# Side-chain replacements in a nanobody against a UbiC transcription regulator-associated domain

A tryptophan lies on a strand of the target, a UbiC transcription regulator-associated domain-containing protein from Actinomycetes, with other aromatic rings and a glutamate close by. Here we examine a nanobody modelled against that surface. All structures and binding changes come from computational prediction, and none has been measured.

Target sequence: MRGTWESRSEQEGASAEVAERLGIEPGDRVMRTHYVFREAGEPIMLSTSWEPLSVTGRTPVMLPEEGPLGGCGVVDRMAAIDIVVDNVAEEVGARPGLAEELLALGGVPGHVVIVIGRTYYASGRAVETADVVVPADRYRVAYHLPVR

Starting nanobody: QVQLQESGGGLVQAGGSLRLSCAASGSISSFLRTGWYRQAPGKEREFVAGIYNTGYTTYADSVKGRFTISRDNAKNTVYLQMNSLKPEDTAVYYCAVAEPDIWGKVFGGRITDDYWGQGTQVTVSS

The two are predicted to dock like this:
């Protein structure tokens, strides 16, 4: 589905939570990117993404949206630096949206959001972890997975 | 809805050159990526070269240094300059485009091509 987005990237030291998700130490350097996604001008999804600079630092893909693969997802960006993403873990929860989330999404106080915590792995190493936030009254999360 | 038309294929001797063109019915600059693929008889279709809306280019290892992808946004056309052609380059060449897609970007992580041309035959004789 087509859409537009706004993004802002900055380097920072990993928080304890982000470090645990990425399997790195607190304070290790990460690239944090905030996104607001829009469809037909309406905000529909927020995302915050963290990538270890031990993975992307000094590579063409260090800045996700301002580099040569702007617009591409994590799997394609990692492939450009010869890192093959081969596993994904997702944790899905729901909670009342934070004031800043609801302001950004155009919701009213008390609206529930779905929060998807996702981590991409390459050969057991986490290369990106993200929180994706969508309004629960507009979206469902669905999976079709192969069964051996 | 986007229509793509390849041209420039033909018969050439090994060591020769051809330039393929892919003309689009819509603005080529609005796509995330335009790519060239090829399919030889009895083989799977394979990636050859791609050009992203940022100008970044990628190439299959088998064609690096011999092929150059480029685009002319004013003409809505993407080109594949093929030099030092080998018999192994014999195939039908297709162009394809991928649109930006926020759900695929966030959850799929990988680009898929949305529209394909009909193909143009390239035959390299020894």
């Amino acid at each position: 589905m087509r859409g537009t987005w706004e993004s802002r990237s900055e380097q920072e030291g990993a928080s304890a939570e982000v470090a645990e998700r990425l399997g790195i130490e607190p304070g290790d350097r990460v690239m944090r990117t905030h996104y607001v996604f829009r469809e037909a001008g309406e905000p529909i999804m927020l995302s915050t993404s963290w990538e270890p600079l031990s993975v992307t630092g000094r590579t063409p893909v260090m800045l996700p949206e301002e580099g040569p693969l702007g617009g591409c997802g994590v799997v394609d960006r990692m492939a450009a630096i010869d890192i093959v993403v081969d596993n994904v873990a997702e944790e899905v929860g729901a909670r009342p949206g934070l004031a800043e989330e609801l302001l950004a999404l155009g919701g009213v106080p008390g609206h529930v959001v779905i929060v998807i915590g996702r981590t991409y792995y390459a050969s057991g190493r986490a290369v990106e972890t993200a929180d994706v936030v969508v309004p629960a009254d507009r979206y469902r999360v669905a999976y079709h997975l192969p069964v051996r | 809805q986007v229509q793509l038309q390849e041209s420039g294929g033909g018969l050439v001797q090994a060591g020769g050159s051809l330039r393929l063109s892919c003309a689009a019915s819509g603005s080529i600059s609005s796509f995330l990526r335009t790519g060239w693929y090829r399919q030889a008889p009895g083989k799977e279709r394979e990636f050859v070269a791609g050009i992203y809306n940022t100008g970044y280019t990628t190439y299959a290892d088998s064609v690096k240094g011999r092929f150059t992808i480029s685009r002319d946004n004013a003409k809505n056309t993407v080109y594949l300059q093929m030099n030092s052609l080998k018999p192994e380059d014999t195939a039908v060449y297709y162009c394809a485009v991928a649109e930006p897609d926020i759900w695929g970007k966030v959850f799929g992580g990988r680009i898929t091509d949305d529209y394909w041309g009909q193909g143009t035959q390239v035959t390299v004789s020894s």

Residues are numbered sequentially along each chain, without an antibody numbering scheme. Each design is compared with the parent sequence, meaning the best one so far.

## Lys105Asn

Does Lys105Asn, in CDR3, damage binding to the target? It does, and predicted binding suffers badly.

The lysine lies against the target's Trp5, Tyr35 and Phe37, forms a salt bridge with Glu65 and hydrogen-bonds to the backbone of Cys72. Asparagine keeps only the Trp5 contact and a hydrogen bond to Glu65, while the binder's Ile102 and Trp103 lose touch with target Ile44. The site seems to suit a long hydrocarbon stem ending in a positive charge.

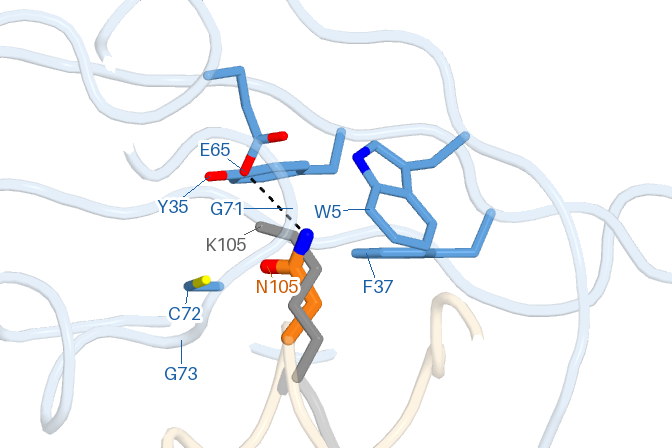
Lys105Asn, with the old side chain gray, the new one orange and target residues, including Trp5, Tyr35, Phe37 and Glu65, blue. These views use one predicted model apiece and draw its polar contacts as dashes; only those that persist from model to model count as bonds in the text.

## Ile111Leu

What happens to affinity when Ile111Leu is introduced into CDR3? Predicted affinity rises, and this design becomes the parent sequence.

Isoleucine rests against the target's Cys72 and Asp76. Leucine gives up that packing but keeps the hydrogen bond from its backbone to Asp76. These contacts do not explain the gain, though moving the side-chain branch away from the backbone may help the loop settle.

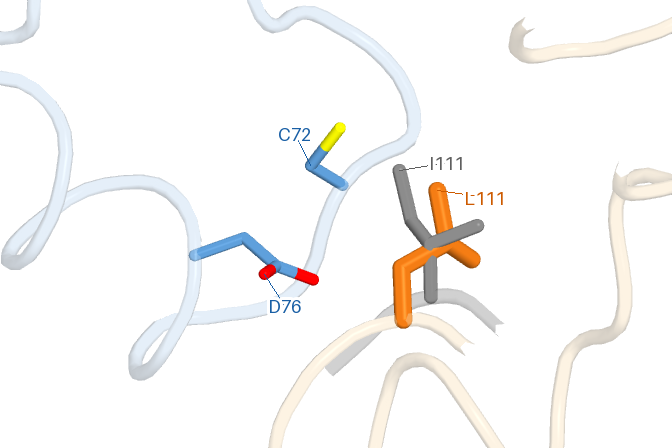
Ile111Leu beside target Cys72 and Asp76.

## Tyr52Phe

Would the nanobody lose grip with Tyr52Phe in CDR2? No, its modelled grip stays about the same, and the parent sequence is kept.

Both rings lie against Leu69 and Cys72 in a target loop. Since phenylalanine lacks only the hydroxyl, that group appears to contribute little here.

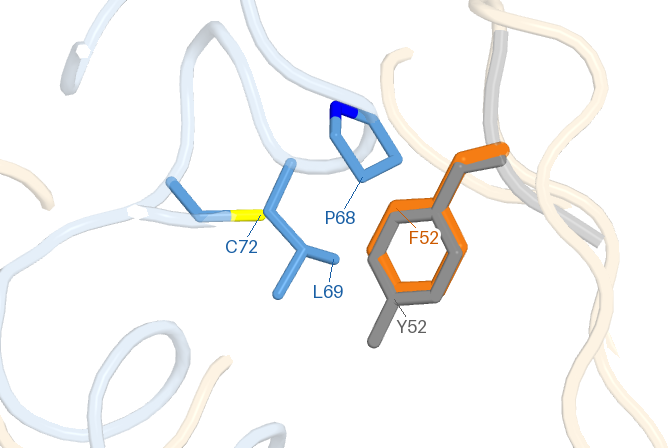
Tyr52Phe with target Pro68, Leu69 and Cys72.

## Tyr56Phe

Does Tyr56Phe, also in CDR2, tighten or loosen the modelled complex? It loosens it.

Phenylalanine preserves the contacts with target Pro68 and Leu69 and adds Ala80, and binder Gly109 gains backbone hydrogen bonds to target Val75 and Asp76. Nothing in this accounts for the decline. The hydroxyl may suit a partly exposed position, so the same chemical change needs judging afresh at each site.

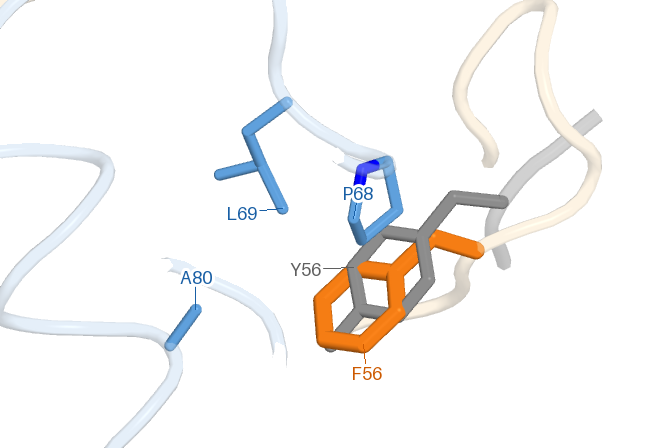
Tyr56Phe near target Pro68, Leu69 and Ala80.

## Leu32Ile

Which binds more strongly, the Leu32Ile design or the parent sequence? The parent sequence is predicted to be far stronger.

In CDR1, leucine touches the target's Gly71 and Cys72, whereas isoleucine reaches only Gly71. New backbone hydrogen bonds from binder Gly109 do not compensate. These side chains are isomers, so shape probably matters more than hydrophobicity against this loop.

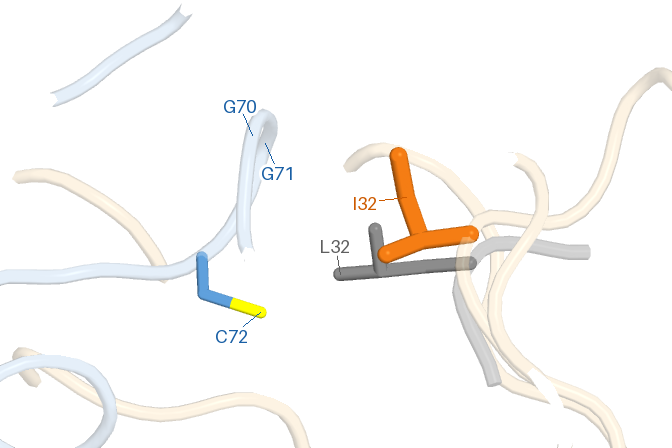
Leu32Ile beside target Gly70, Gly71 and Cys72.

## Val106Met

Does Val106Met, in CDR3, harm binding? It doesn't; computed binding is about level, and valine stays.

Valine sits on a hydrophobic patch formed by the target's Phe37, Met45 and Val132. Methionine loses Val132 but retains the others, along with the backbone hydrogen bond to target Arg118. The patch apparently accepts more than one nonpolar shape.

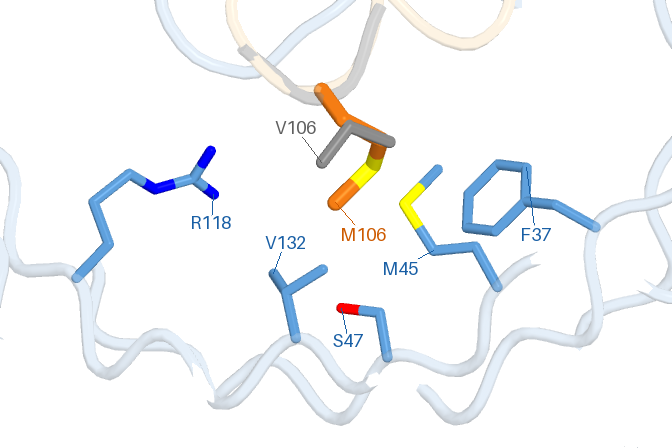
Val106Met among target Phe37, Met45, Arg118 and Val132.

## Asp101Glu

How does affinity respond to Asp101Glu in CDR3? Predicted affinity falls steeply.

Aspartate only grazes the target's Met1 and Arg2. The longer glutamate settles against Arg2, while neighbouring binder Ile102 loses contact with target Ile44. With the charge unchanged, a plausible reading is that the extra length disturbs how the loop sits.

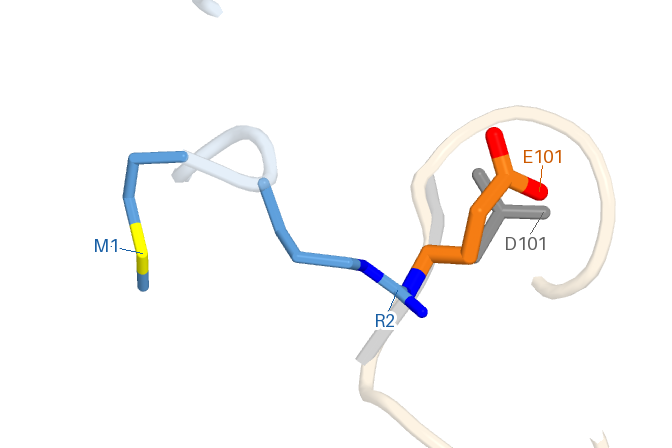
Asp101Glu next to target Met1 and Arg2.

## Glu99Trp

Would a design carrying Glu99Trp in CDR3 lose grip? Yes, its grip is expected to loosen.

Glutamate hardly reaches target Arg2, and tryptophan lies against it. Binder Pro100 also meets target Trp5, and binder Gly109 gains backbone hydrogen bonds. The added contacts leave the loss unexplained, although removing a negative charge near an arginine could be costly.

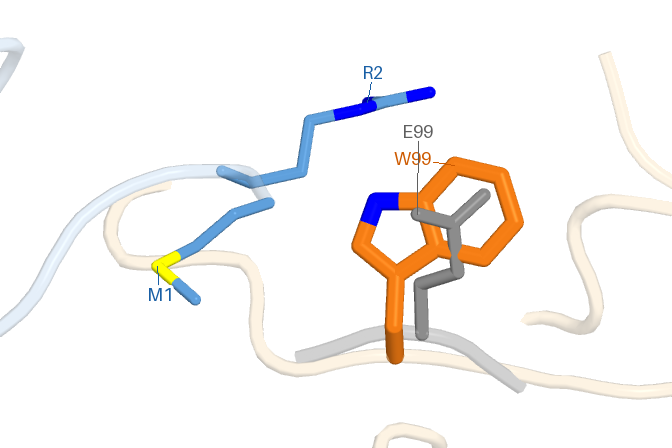
Glu99Trp with target Met1 and Arg2.

## Arg110Phe

In the model, does Arg110Phe tighten or loosen the complex? The complex loosens.

This CDR3 arginine touches the target's Val75 and forms a salt bridge with Asp76 on the same helix. Phenylalanine keeps the Val75 contact but cannot pair with the acid. That loss probably outweighs the backbone hydrogen bonds gained by binder Gly109.

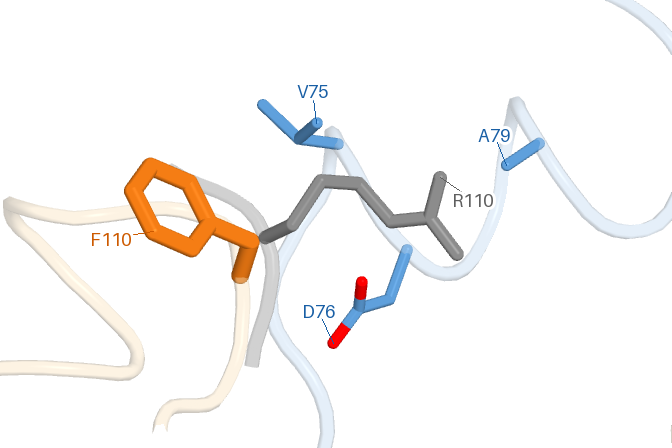
Arg110Phe beside target Val75, Asp76 and Ala79.

## Leu111Gly

Which holds the target more firmly, Leu111Gly or the parent sequence? The prediction favors the parent sequence.

Glycine makes no steady target contact, losing the backbone hydrogen bond to Asp76. The binder's Arg33 and Tyr52 now engage that aspartate, but its Phe107 leaves target Val132 and its Asp61 approaches the like-charged target Asp82. Glycine's flexibility may let the interface shift, so even a residue that bonds through its backbone can need a side chain.

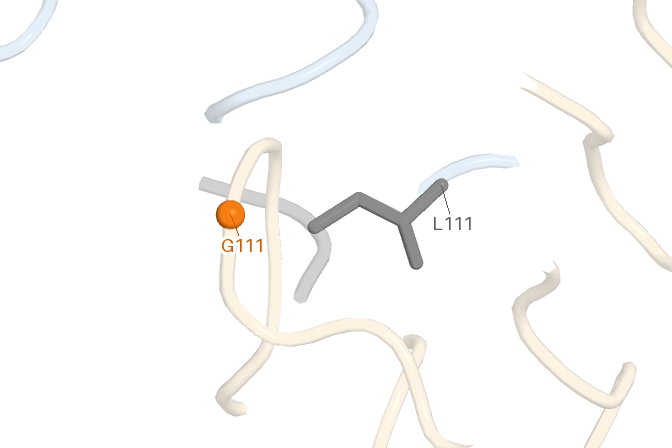
Leu111Gly, with the old binder laid onto the new pose and no target residue close enough to draw.

## Tyr52Asp

Does Tyr52Asp damage binding? It does, severely, according to the prediction.

Tyrosine covers the target's Leu69 and Cys72. With aspartate, the model cannot place the nanobody reliably, so there are no new contacts to interpret. Since phenylalanine is tolerated here, the likely problem is trading a ring for a small charged group against a nonpolar surface.

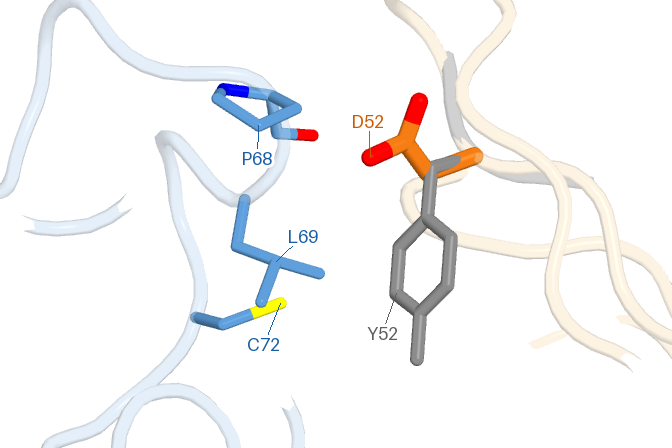
Tyr52Asp laid onto the earlier design's pose, with target Pro68, Leu69 and Cys72.

## Ile102Leu

What does Ile102Leu, in CDR3, do to affinity? Computed affinity falls.

Both side chains contact the target's Gly3, Trp5, Phe37 and Ile44, and leucine adds a hydrogen bond between its backbone and that of target Arg2. The contacts alone offer no reason for the drop; isoleucine's branching may fit this surface more closely.

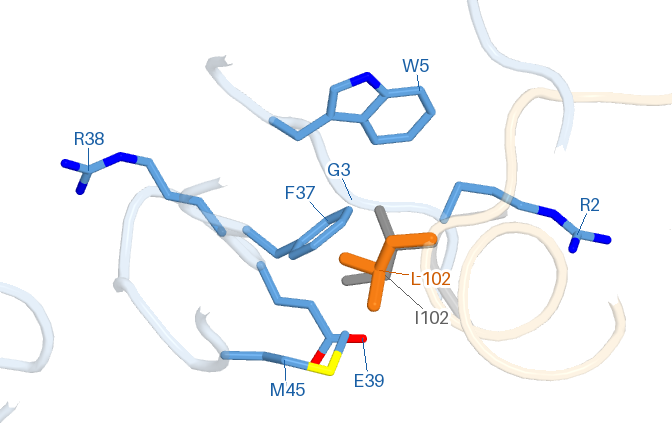
Ile102Leu among target Arg2, Gly3, Trp5 and Phe37.

## Glu99Tyr

If Glu99Tyr were made, would the nanobody lose grip? Yes, its predicted grip would weaken.

Like tryptophan, tyrosine turns a glancing contact with target Arg2 into a fuller one. This time binder Ile102 also loses target Ile44. Both aromatic replacements fare worse, suggesting that glutamate's charge or smaller bulk suits the position.

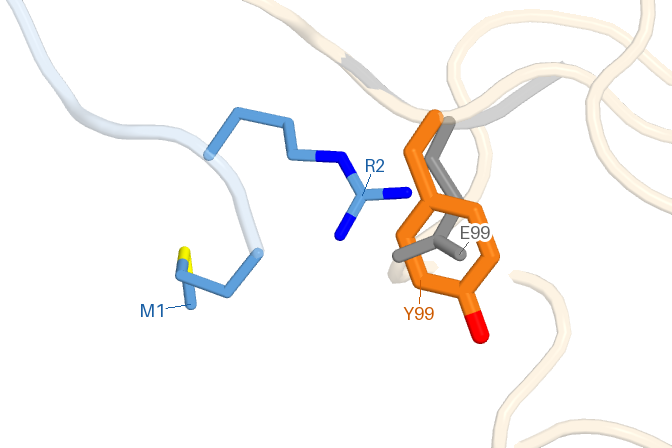
Glu99Tyr near target Met1 and Arg2.

## Asn53Leu

Does Asn53Leu, in CDR2, tighten or loosen the modelled complex? It tightens it, and the replacement joins Ile111Leu in the parent sequence.

Asparagine only brushes target Gly70, and leucine has no steady target contact, so the benefit is probably indirect. The binder's Ser30 gains a backbone hydrogen bond with target Met1, which binder Pro100 now touches too. These gains may outweigh binder Lys105 leaving target Tyr35 and binder Asp101 nearing the like-charged target Glu39.

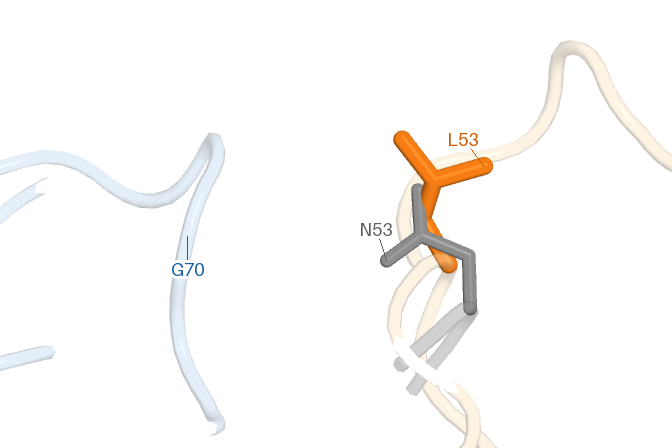
Asn53Leu beside target Gly70.

## Ile102Asn

Set Ile102Asn against the parent sequence: which binds more strongly? The parent sequence does, by a wide predicted margin.

Isoleucine now spans the target's Gly3, Trp5, Phe37, Glu39, Ile44 and Met45. Asparagine keeps Gly3 and Phe37 and hydrogen-bonds to the target backbone at Thr4 and Arg38. Binder Lys105 regains target Tyr35, but the binder's Ser30 and Pro100 lose their hold on the target's first residues. The new polar bonds seem a poor exchange for covering a hydrophobic surface.

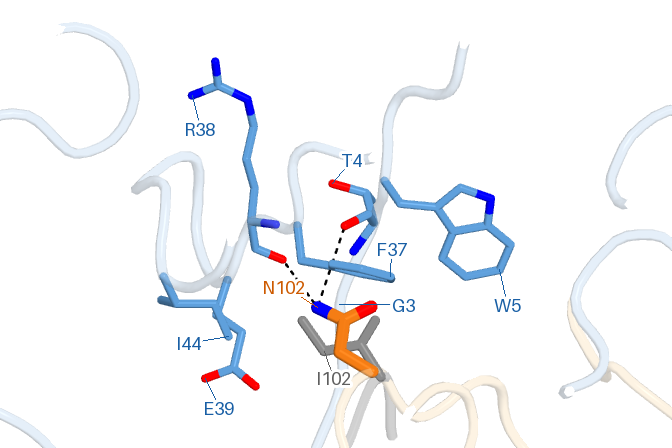
Ile102Asn among target Gly3, Thr4, Trp5, Phe37, Arg38 and Ile44.

## Asn53Leu+Ile111Leu

The best design overall carries Asn53Leu+Ile111Leu. Its interface is modelled with confidence, and its predicted binding is far better than that of the starting nanobody.

Final sequence: QVQLQESGGGLVQAGGSLRLSCAASGSISSFLRTGWYRQAPGKEREFVAGIYLTGYTTYADSVKGRFTISRDNAKNTVYLQMNSLKPEDTAVYYCAVAEPDIWGKVFGGRLTDDYWGQGTQVTVSS

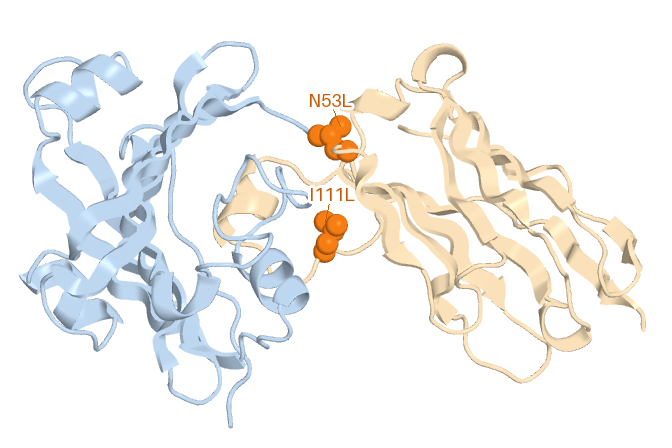
The whole final complex, with the target pale blue, the binder pale orange and the Asn53Leu+Ile111Leu side chains as orange spheres.

## What this target wants from a binder

The predictions favor a CDR3 that covers the target's hydrophobic strands with Ile102, Trp103, Val106 and Phe107. Position 102 prefers isoleucine to leucine and especially to asparagine, while 106 accepts valine or methionine. Positive charges complement this patch, with binder Lys105 pairing with target Glu65 and binder Arg110 with target Asp76.

Against the target loop from Pro68 to Cys72, the favored binder residues are leucine at 32, an aromatic ring at 52 and tyrosine at 56. Leucines at 53 and 111 also help, apparently indirectly.

The predictions argue against small polar residues on the hydrophobic surfaces, removing either salt bridge, glycine at 111, lengthening Asp101 and aromatic rings at 99. Extra contacts alone are a poor guide, since several designs gain them and are still predicted to bind less well.